User: The target is a DUF3617 family protein from Erythrobacteraceae: MLAALLTLIAAQFDPGAPLTGQFDGTCLYPETLRERAEGDNLVTCNRVTVDDKGIVFASRSWGVRMRFSGTFEGDRMTVTSIAGRNGEQVEARGTCQIYYANEEVSTIACTAIAHGRAHLANFVVSRL

The starting antibody Fv is: VH: EVTLKESGPALVKPTQTLTLTCTFSGFSLSDSVPLSGWIRQPPGKALEWLANILGPKFNLYNPSLKNRLTISKDTSKNQVVLTMTNMDPVDTATYYCARLQNPDSHVWGQGTMVTVSS VL: DIQMTQSPSSLSASVGDRVTITCLASEDPSYPLAWYQQKPGKAPKLLIYAASQLDSGVPSRFSGSGSGTDYTLTISSLQPEDFATYYCQQRRFFMITFGGGTKVEIK

The two are predicted to dock like this:
């Protein structure tokens, strides 16, 4: 029992397995990218939730902005679907990556294409 | 396996417009829009990123060159195309195309040497 | 945008030496760096992504470390085939910047 519990705790912090949790921060983009973006090309956010099936980019005030769903292999998720603010899940193709600094999540980035439109998310964790 | 091959002129005169084509094999650009782009390297100098295509009509350029660059995708030919205007001898370089995935860049073409001289 | 300062610009070392190459970013890129190896006349080859993760097939003598603005590539025991130029690369906000390169010569 103790070994099994330690294994579960260690797996949550294992660099080869996806980190689960909730993070506060900001979705950030360079000006040149914002100038060219239309509609929901760039996901706006100040909170990200990661679990074993997806990554949710949200606003604390307005709720879910974009959910990227797929399959994790370590810190990388292959995206198979997305859902916007209305919750409608649509087929997509793309990739998300979780980045670490000093053994803590520092950035979570996703790209996906659905119905010929690009959706980009670049979340930087706030260290308050 | 995915491979990329650059094609275009080996010699360009100053002020002319350079058009380079990157042809993908083993991967269809109509199925997805991976981060794809162009990098150049003048002889004996460092790598310089030029442009990425992020999606249909959704492109990013090196700010120092943005007024000279256009990147586009031709899905019917499975190609990414770079156009660079007003070429100058300082633009002499090997030009690479690459598939640049989030979070990393994995596949490069072999490169094509472009010389700009009178 | 972020400037990447790579040092040294060149070095000479003997087979078996430990080699260290550094890359300093002008501001925190919020993404860990990638490291590339380029041999003369060849396209660059990815060695390390996410600052410390070895790409498939890369020998274990290569390692990467660092965070924030300071990043290091280390070759623990230099081999004759490691003669190359090495570049760091950052990709903050899908914009790409390469370091100036480090040429490693075998004595």

How does it sit?

Advisor: All structures and outcomes here are computed predictions, not measurements. H: and L: mark the antibody's heavy and light chains, each numbered sequentially; unprefixed residues are the target's.

In CDR-H2, H:Phe58 lies against a largely hydrophobic patch including Leu33, Ala37 and Leu120. In CDR-L3, L:Phe93 meets the loop around Pro30, while L:Phe94 rests on Thr111 and Leu120. CDR-L1 covers Tyr99 and Thr107 on the target's strands, and H:Asp104 in CDR-H3 forms a salt bridge with Arg76.

User: What does H:Val33Gln + H:Phe58Ile + L:Ser30Gln do?

Advisor: Predicted binding is about the same, so the start remains the incumbent, or best design so far. The smaller isoleucine retains only Asn41 from the ring's patch. H:Gln33 trades Ile113 for Gly94, while L:Gln30 keeps a backbone hydrogen bond to Thr107 and adds Val124, possibly compensating.

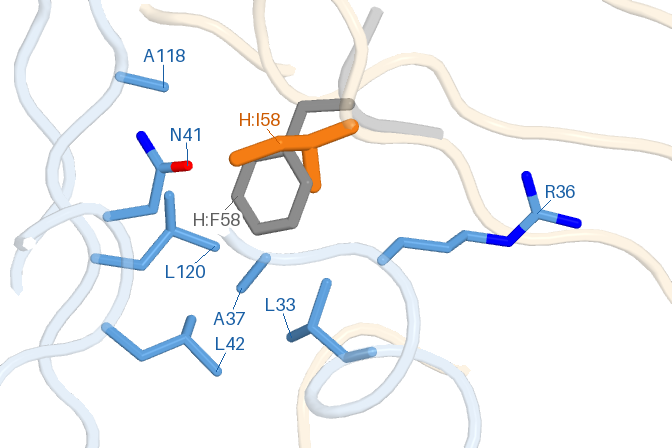
H:Phe58Ile near Leu33, Asn41 and Leu120, with the old side chain gray, the new orange and target residues blue. These views use one predicted model apiece and draw its polar contacts as dashes; the text follows the consensus of the predictions, so the two can differ.

User: And H:Phe58Asn + L:Arg91Leu + L:Phe94Ile?

Advisor: This round is predicted to impair binding. No reliable pose emerges. Removing two aromatic rings plausibly costs packing, though L:Arg91, which lacks a steady target contact, could matter indirectly.

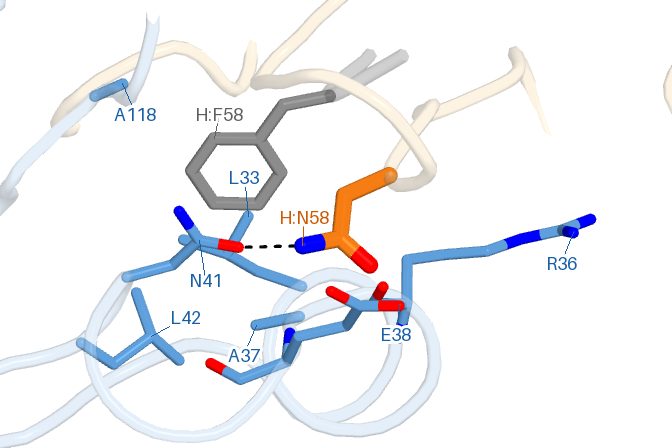
H:Phe58Asn with Leu33, Arg36 and Asn41.

User: What about H:Phe58Leu + H:Asp104Tyr + L:Tyr49Phe?

Advisor: Modelled binding hardly moves, and the incumbent stays. Leucine, still hydrophobic, preserves most of the ring's contacts. The Arg76 salt bridge disappears, as does framework residue L:Tyr49's faint contact with that arginine, suggesting the bridge is dispensable in this combination.

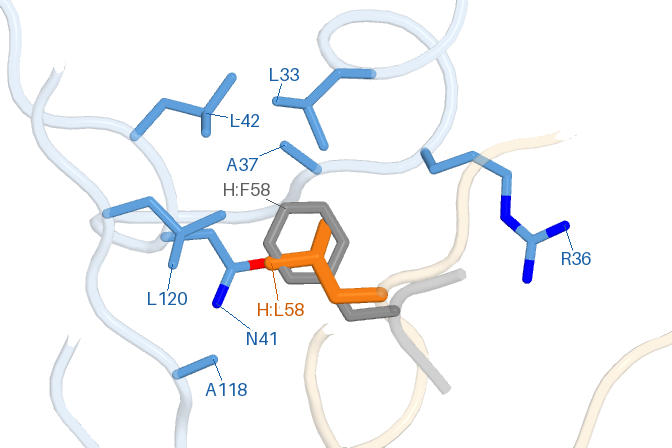
H:Phe58Leu among Leu33, Ala37 and Leu120.

User: How does H:Asp31Glu fare?

Advisor: It leaves predicted binding essentially unchanged and is not kept. This CDR-H1 position goes from grazing Arg93 to making a backbone hydrogen bond with it, and H:Pro56 meets Gly116. Extra contacts need not mean a better design.

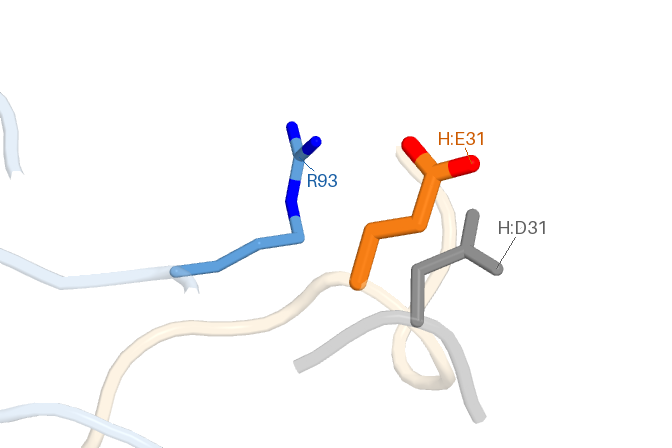
H:Asp31Glu beside Arg93.

User: What happens with H:Ser32Glu + H:Asn59Lys + H:His106Ala?

Advisor: Together they are predicted to impair binding. The original residues only brush Arg93, Arg36 and Arg76, respectively, and the variant cannot be placed confidently. Lysine near Arg36 might be repelled, but the cause is unresolved.

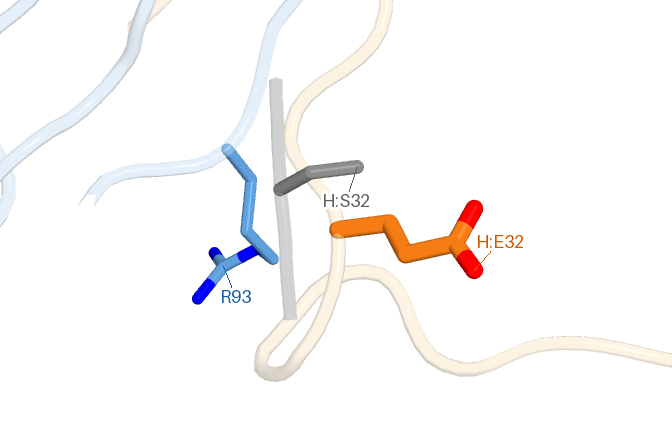
H:Ser32Glu with Arg93.

User: And L:Pro32His?

Advisor: This swap is predicted to improve binding greatly, and it makes the new incumbent. Histidine keeps proline's contact with Tyr99 and adds a hydrogen bond to Thr107, so a ring with polar atoms seems to suit this CDR-L1 site. Elsewhere, L:Phe94 gains Ala109, L:Tyr31 gains Ala101 and H:Leu54 takes over Ala118 from H:Phe58, while H:Leu60 leaves Leu33.

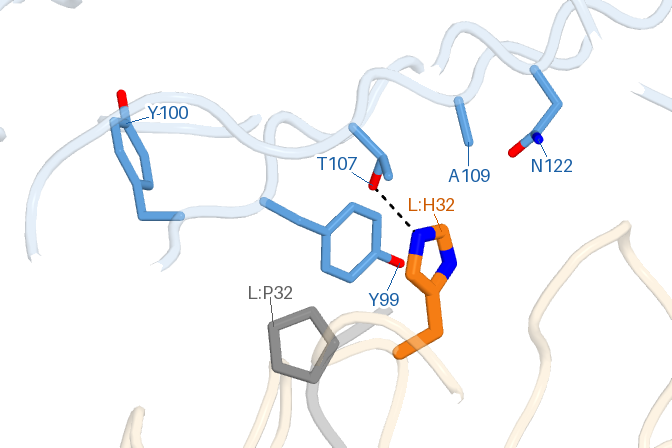
L:Pro32His beside Tyr99 and Thr107.

User: What of H:Ser28Gln + H:Phe58Val + L:His32Ser?

Advisor: The set is predicted to impair binding severely. L:Ser32 still touches Tyr99 but lacks the Thr107 hydrogen bond, and the short valine loses the helix residues Leu33, Arg36 and Ala37. Either loss could matter; the H:Ser28 site has no steady contact before or after. A new salt bridge from H:Lys57 to Glu38 does not rescue the design.

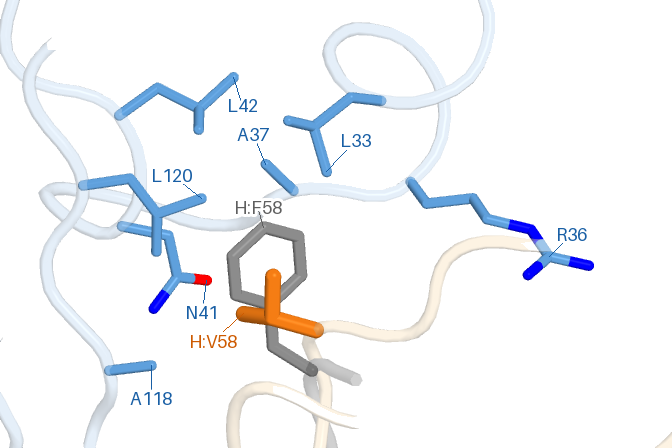
H:Phe58Val with Leu33, Asn41 and Leu120.

User: What does H:Pro103Phe do?

Advisor: It is predicted to impair binding greatly. The CDR-H3 proline only skims Gln97, whereas phenylalanine reaches Ala109, Cys110 and Thr111. Meanwhile L:Phe94 loses Ala109, so the new ring may intrude on its neighbour's site. Losing proline's rigidity could also hurt.

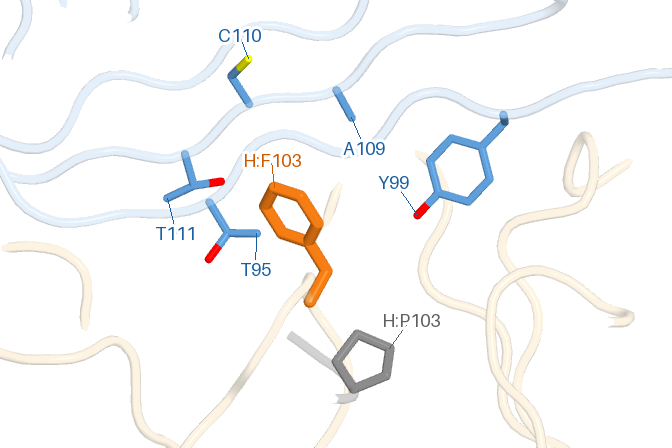
H:Pro103Phe near Ala109, Cys110 and Thr111, with the old binder overlaid on the new pose.

User: How about H:Leu35Gln + L:His32Phe + L:Phe93Met?

Advisor: These swaps are predicted to impair binding sharply. Without a dependable pose, only the old contacts offer clues. Glutamine puts a polar group where leucine meets Thr111 and Ile113, phenylalanine cannot make histidine's hydrogen bond, and methionine replaces the ring against Leu28 and Pro30.

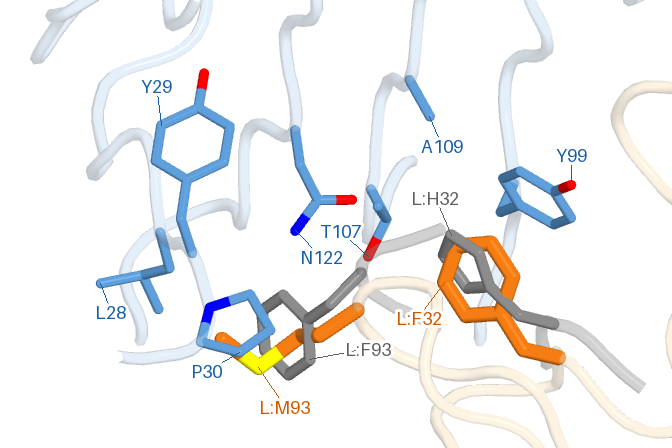
L:Phe93Met and L:His32Phe with Leu28, Pro30, Tyr99 and Thr107.

User: And H:Asp104Glu + L:Gln53Asp + L:Phe94Tyr?

Advisor: The prediction is that they strongly impair binding. The pose is uncertain. Tyrosine's hydroxyl may fit poorly around Ala109 and Leu120, L:Asp53 may repel Asp75, and the longer glutamate may disturb the Arg76 bridge. This round cannot separate those possibilities.

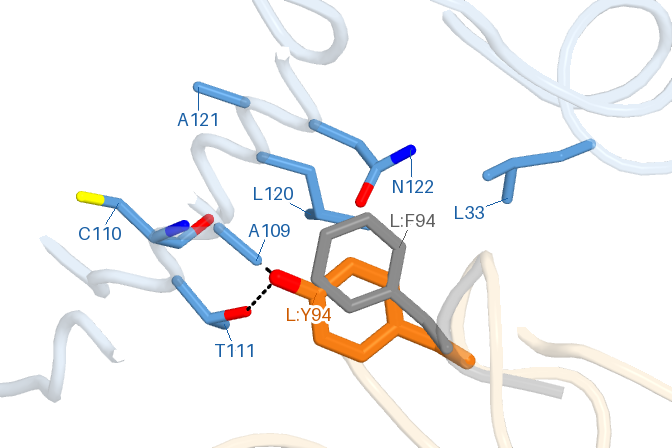
L:Phe94Tyr with Ala109, Cys110 and Leu120.

User: What about H:Gln101Val?

Advisor: Valine is predicted to impair binding. This CDR-H3 glutamine lightly touches Gly94 and Thr95; valine only grazes Thr95. Although some contacts form elsewhere, H:Leu54 loses Ala118 and L:Phe94 loses Ala109, suggesting an indirect effect on how the antibody sits.

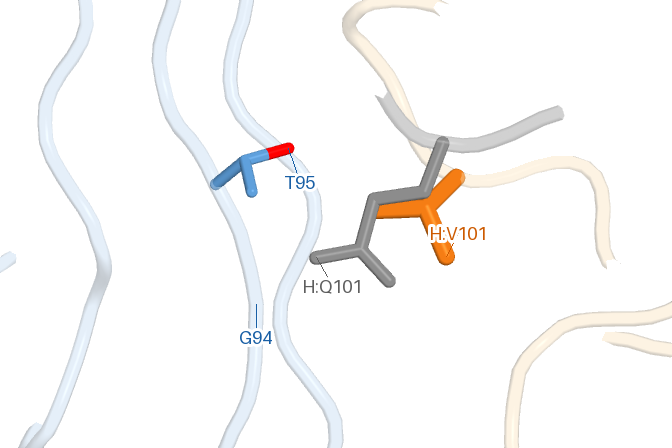
H:Gln101Val near Gly94 and Thr95.

User: How does L:Met95Leu fare?

Advisor: It is predicted to impair binding heavily. Methionine has no steady target contact, while leucine reaches Pro30. Adjacent L:Phe94 trades Ala109 for Thr111, and H:Leu54 leaves Ala118. The branched side chain may reshape CDR-L3, conservative though the swap looks.

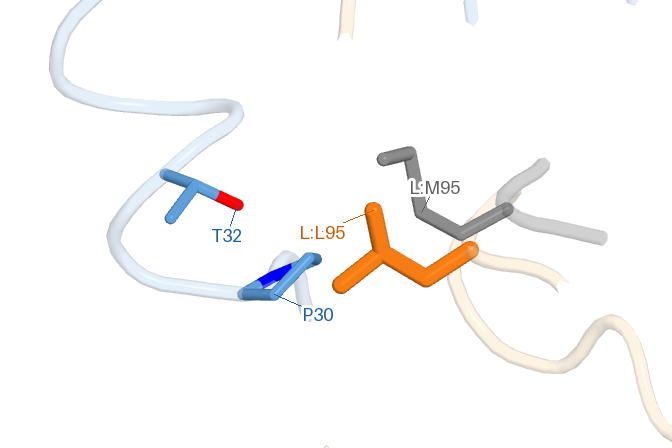
L:Met95Leu near Pro30 and Thr32.

User: What happens with H:Ser32Asp + H:Gln101Glu + L:Gln53Lys?

Advisor: This combination is predicted to improve binding, and all three swaps join the incumbent. In CDR-L2, lysine turns a marginal contact with Asp75 into a salt bridge. H:Asp32 only brushes Arg93 and Ile113, where serine rests against Arg93, and H:Glu101 just skims Thr95. H:Arg99 now lies near the like-charged Arg93, a repulsion the new acids might soften. Better charge matching is plausible, but no swap earns the credit alone.

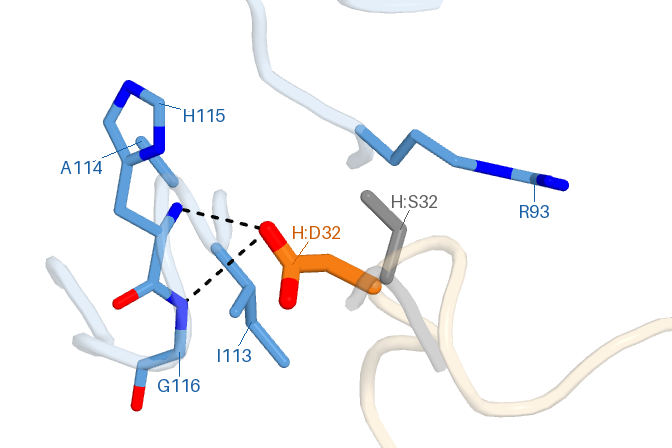
H:Ser32Asp near Arg93 and Ile113.

User: And H:Phe58His?

Advisor: Histidine here is predicted to impair binding greatly. No trustworthy pose results. Phenylalanine lies against Leu33, Ala37 and Leu120, and since leucine and isoleucine are tolerated in earlier combinations, hydrophobic bulk probably matters more than having a ring.

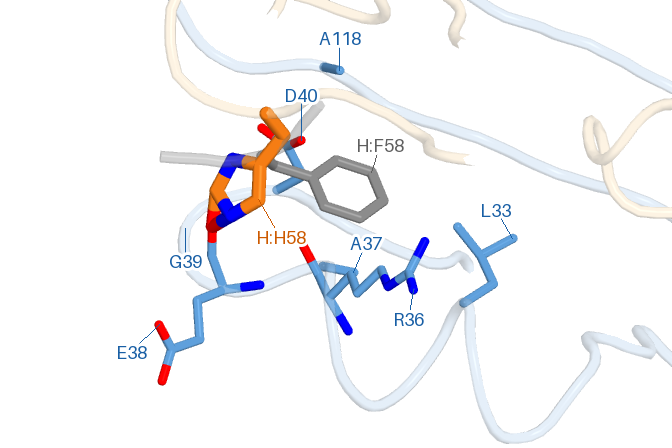
H:Phe58His with Leu33, Arg36 and Ala37.

User: What does H:Pro103Phe + L:Tyr31Asn + L:Phe93Met do?

Advisor: The trio is predicted to impair binding. H:Phe103 reaches Thr111 and Leu120, and L:Phe94 again loses Ala109. L:Asn31 exchanges tyrosine's packing against Tyr100 and Ala101 for a hydrogen bond to the Tyr100 backbone, while L:Met93 gains Tyr29 but loses Asn122. H:Pro103Phe is a suspect, given its result alone.

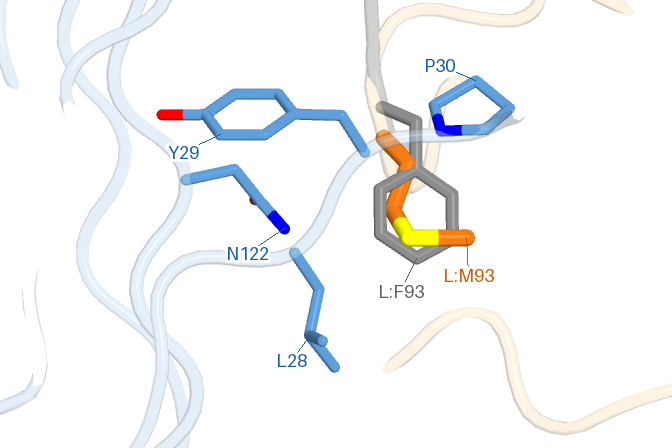
L:Phe93Met with Leu28, Tyr29, Pro30 and Asn122.

User: What about L:Ser30His?

Advisor: Expected binding stays level, so the incumbent holds. Histidine rests against Thr107, which serine only grazes. L:Tyr31 gains Tyr99 and L:Phe93 gains Tyr29, while Arg93 parts from H:Phe27 and H:Arg99. These shifts may cancel out.

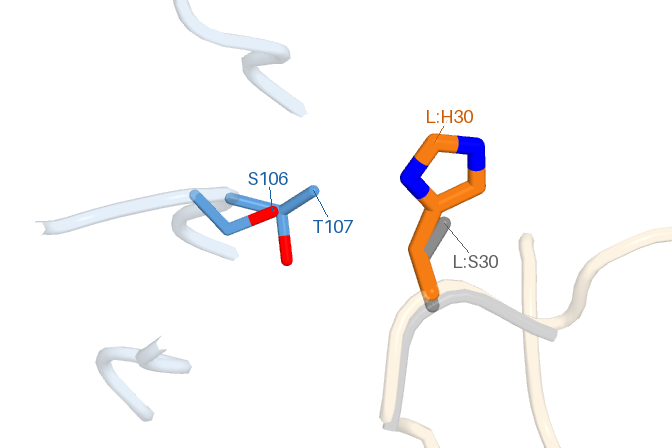
L:Ser30His beside Ser106 and Thr107.

User: Which design is best overall?

Advisor: The one carrying L:Pro32His + H:Ser32Asp + H:Gln101Glu + L:Gln53Lys, which together are predicted to improve binding greatly over the start: VH: EVTLKESGPALVKPTQTLTLTCTFSGFSLSDDVPLSGWIRQPPGKALEWLANILGPKFNLYNPSLKNRLTISKDTSKNQVVLTMTNMDPVDTATYYCARLENPDSHVWGQGTMVTVSS VL: DIQMTQSPSSLSASVGDRVTITCLASEDPSYHLAWYQQKPGKAPKLLIYAASKLDSGVPSRFSGSGSGTDYTLTISSLQPEDFATYYCQQRRFFMITFGGGTKVEIK

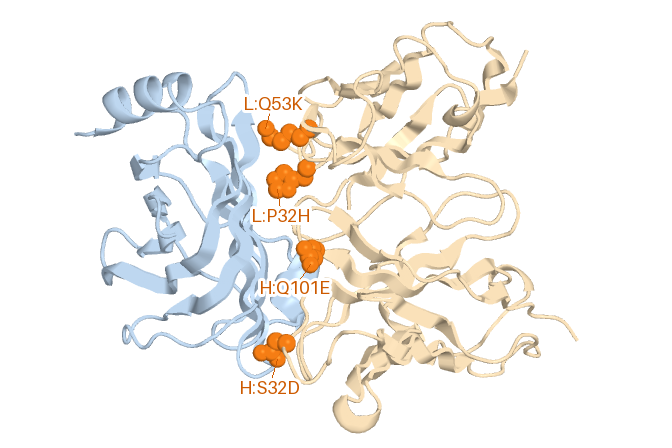
The final complex, with the target pale blue, the binder pale orange and changed side chains as orange spheres.

User: What does this target want from a binder?

Advisor: Most clearly, the predictions favor L:His32, which both lies against Tyr99 and hydrogen-bonds to Thr107. They also favor a large hydrophobic side chain at H:Phe58, against the helix and Leu120. L:Phe93 and L:Phe94 supply aromatic packing around Pro30 and Ala109 and appear worth keeping, though neither is swapped alone. Every setback with a usable pose loses the contact between L:Phe94 and Ala109, a warning sign rather than a proven cause.

Around these positions, the predictions favor L:Lys53 facing Asp75, as a set with the acidic H:Asp32 and H:Glu101. H:Asp104 pairs with Arg76 but may be less critical. They disfavor polar replacements for H:Phe58, a bulky ring in place of H:Pro103, and the swaps H:Gln101Val and L:Met95Leu, where residues that scarcely reach the target may position those that do.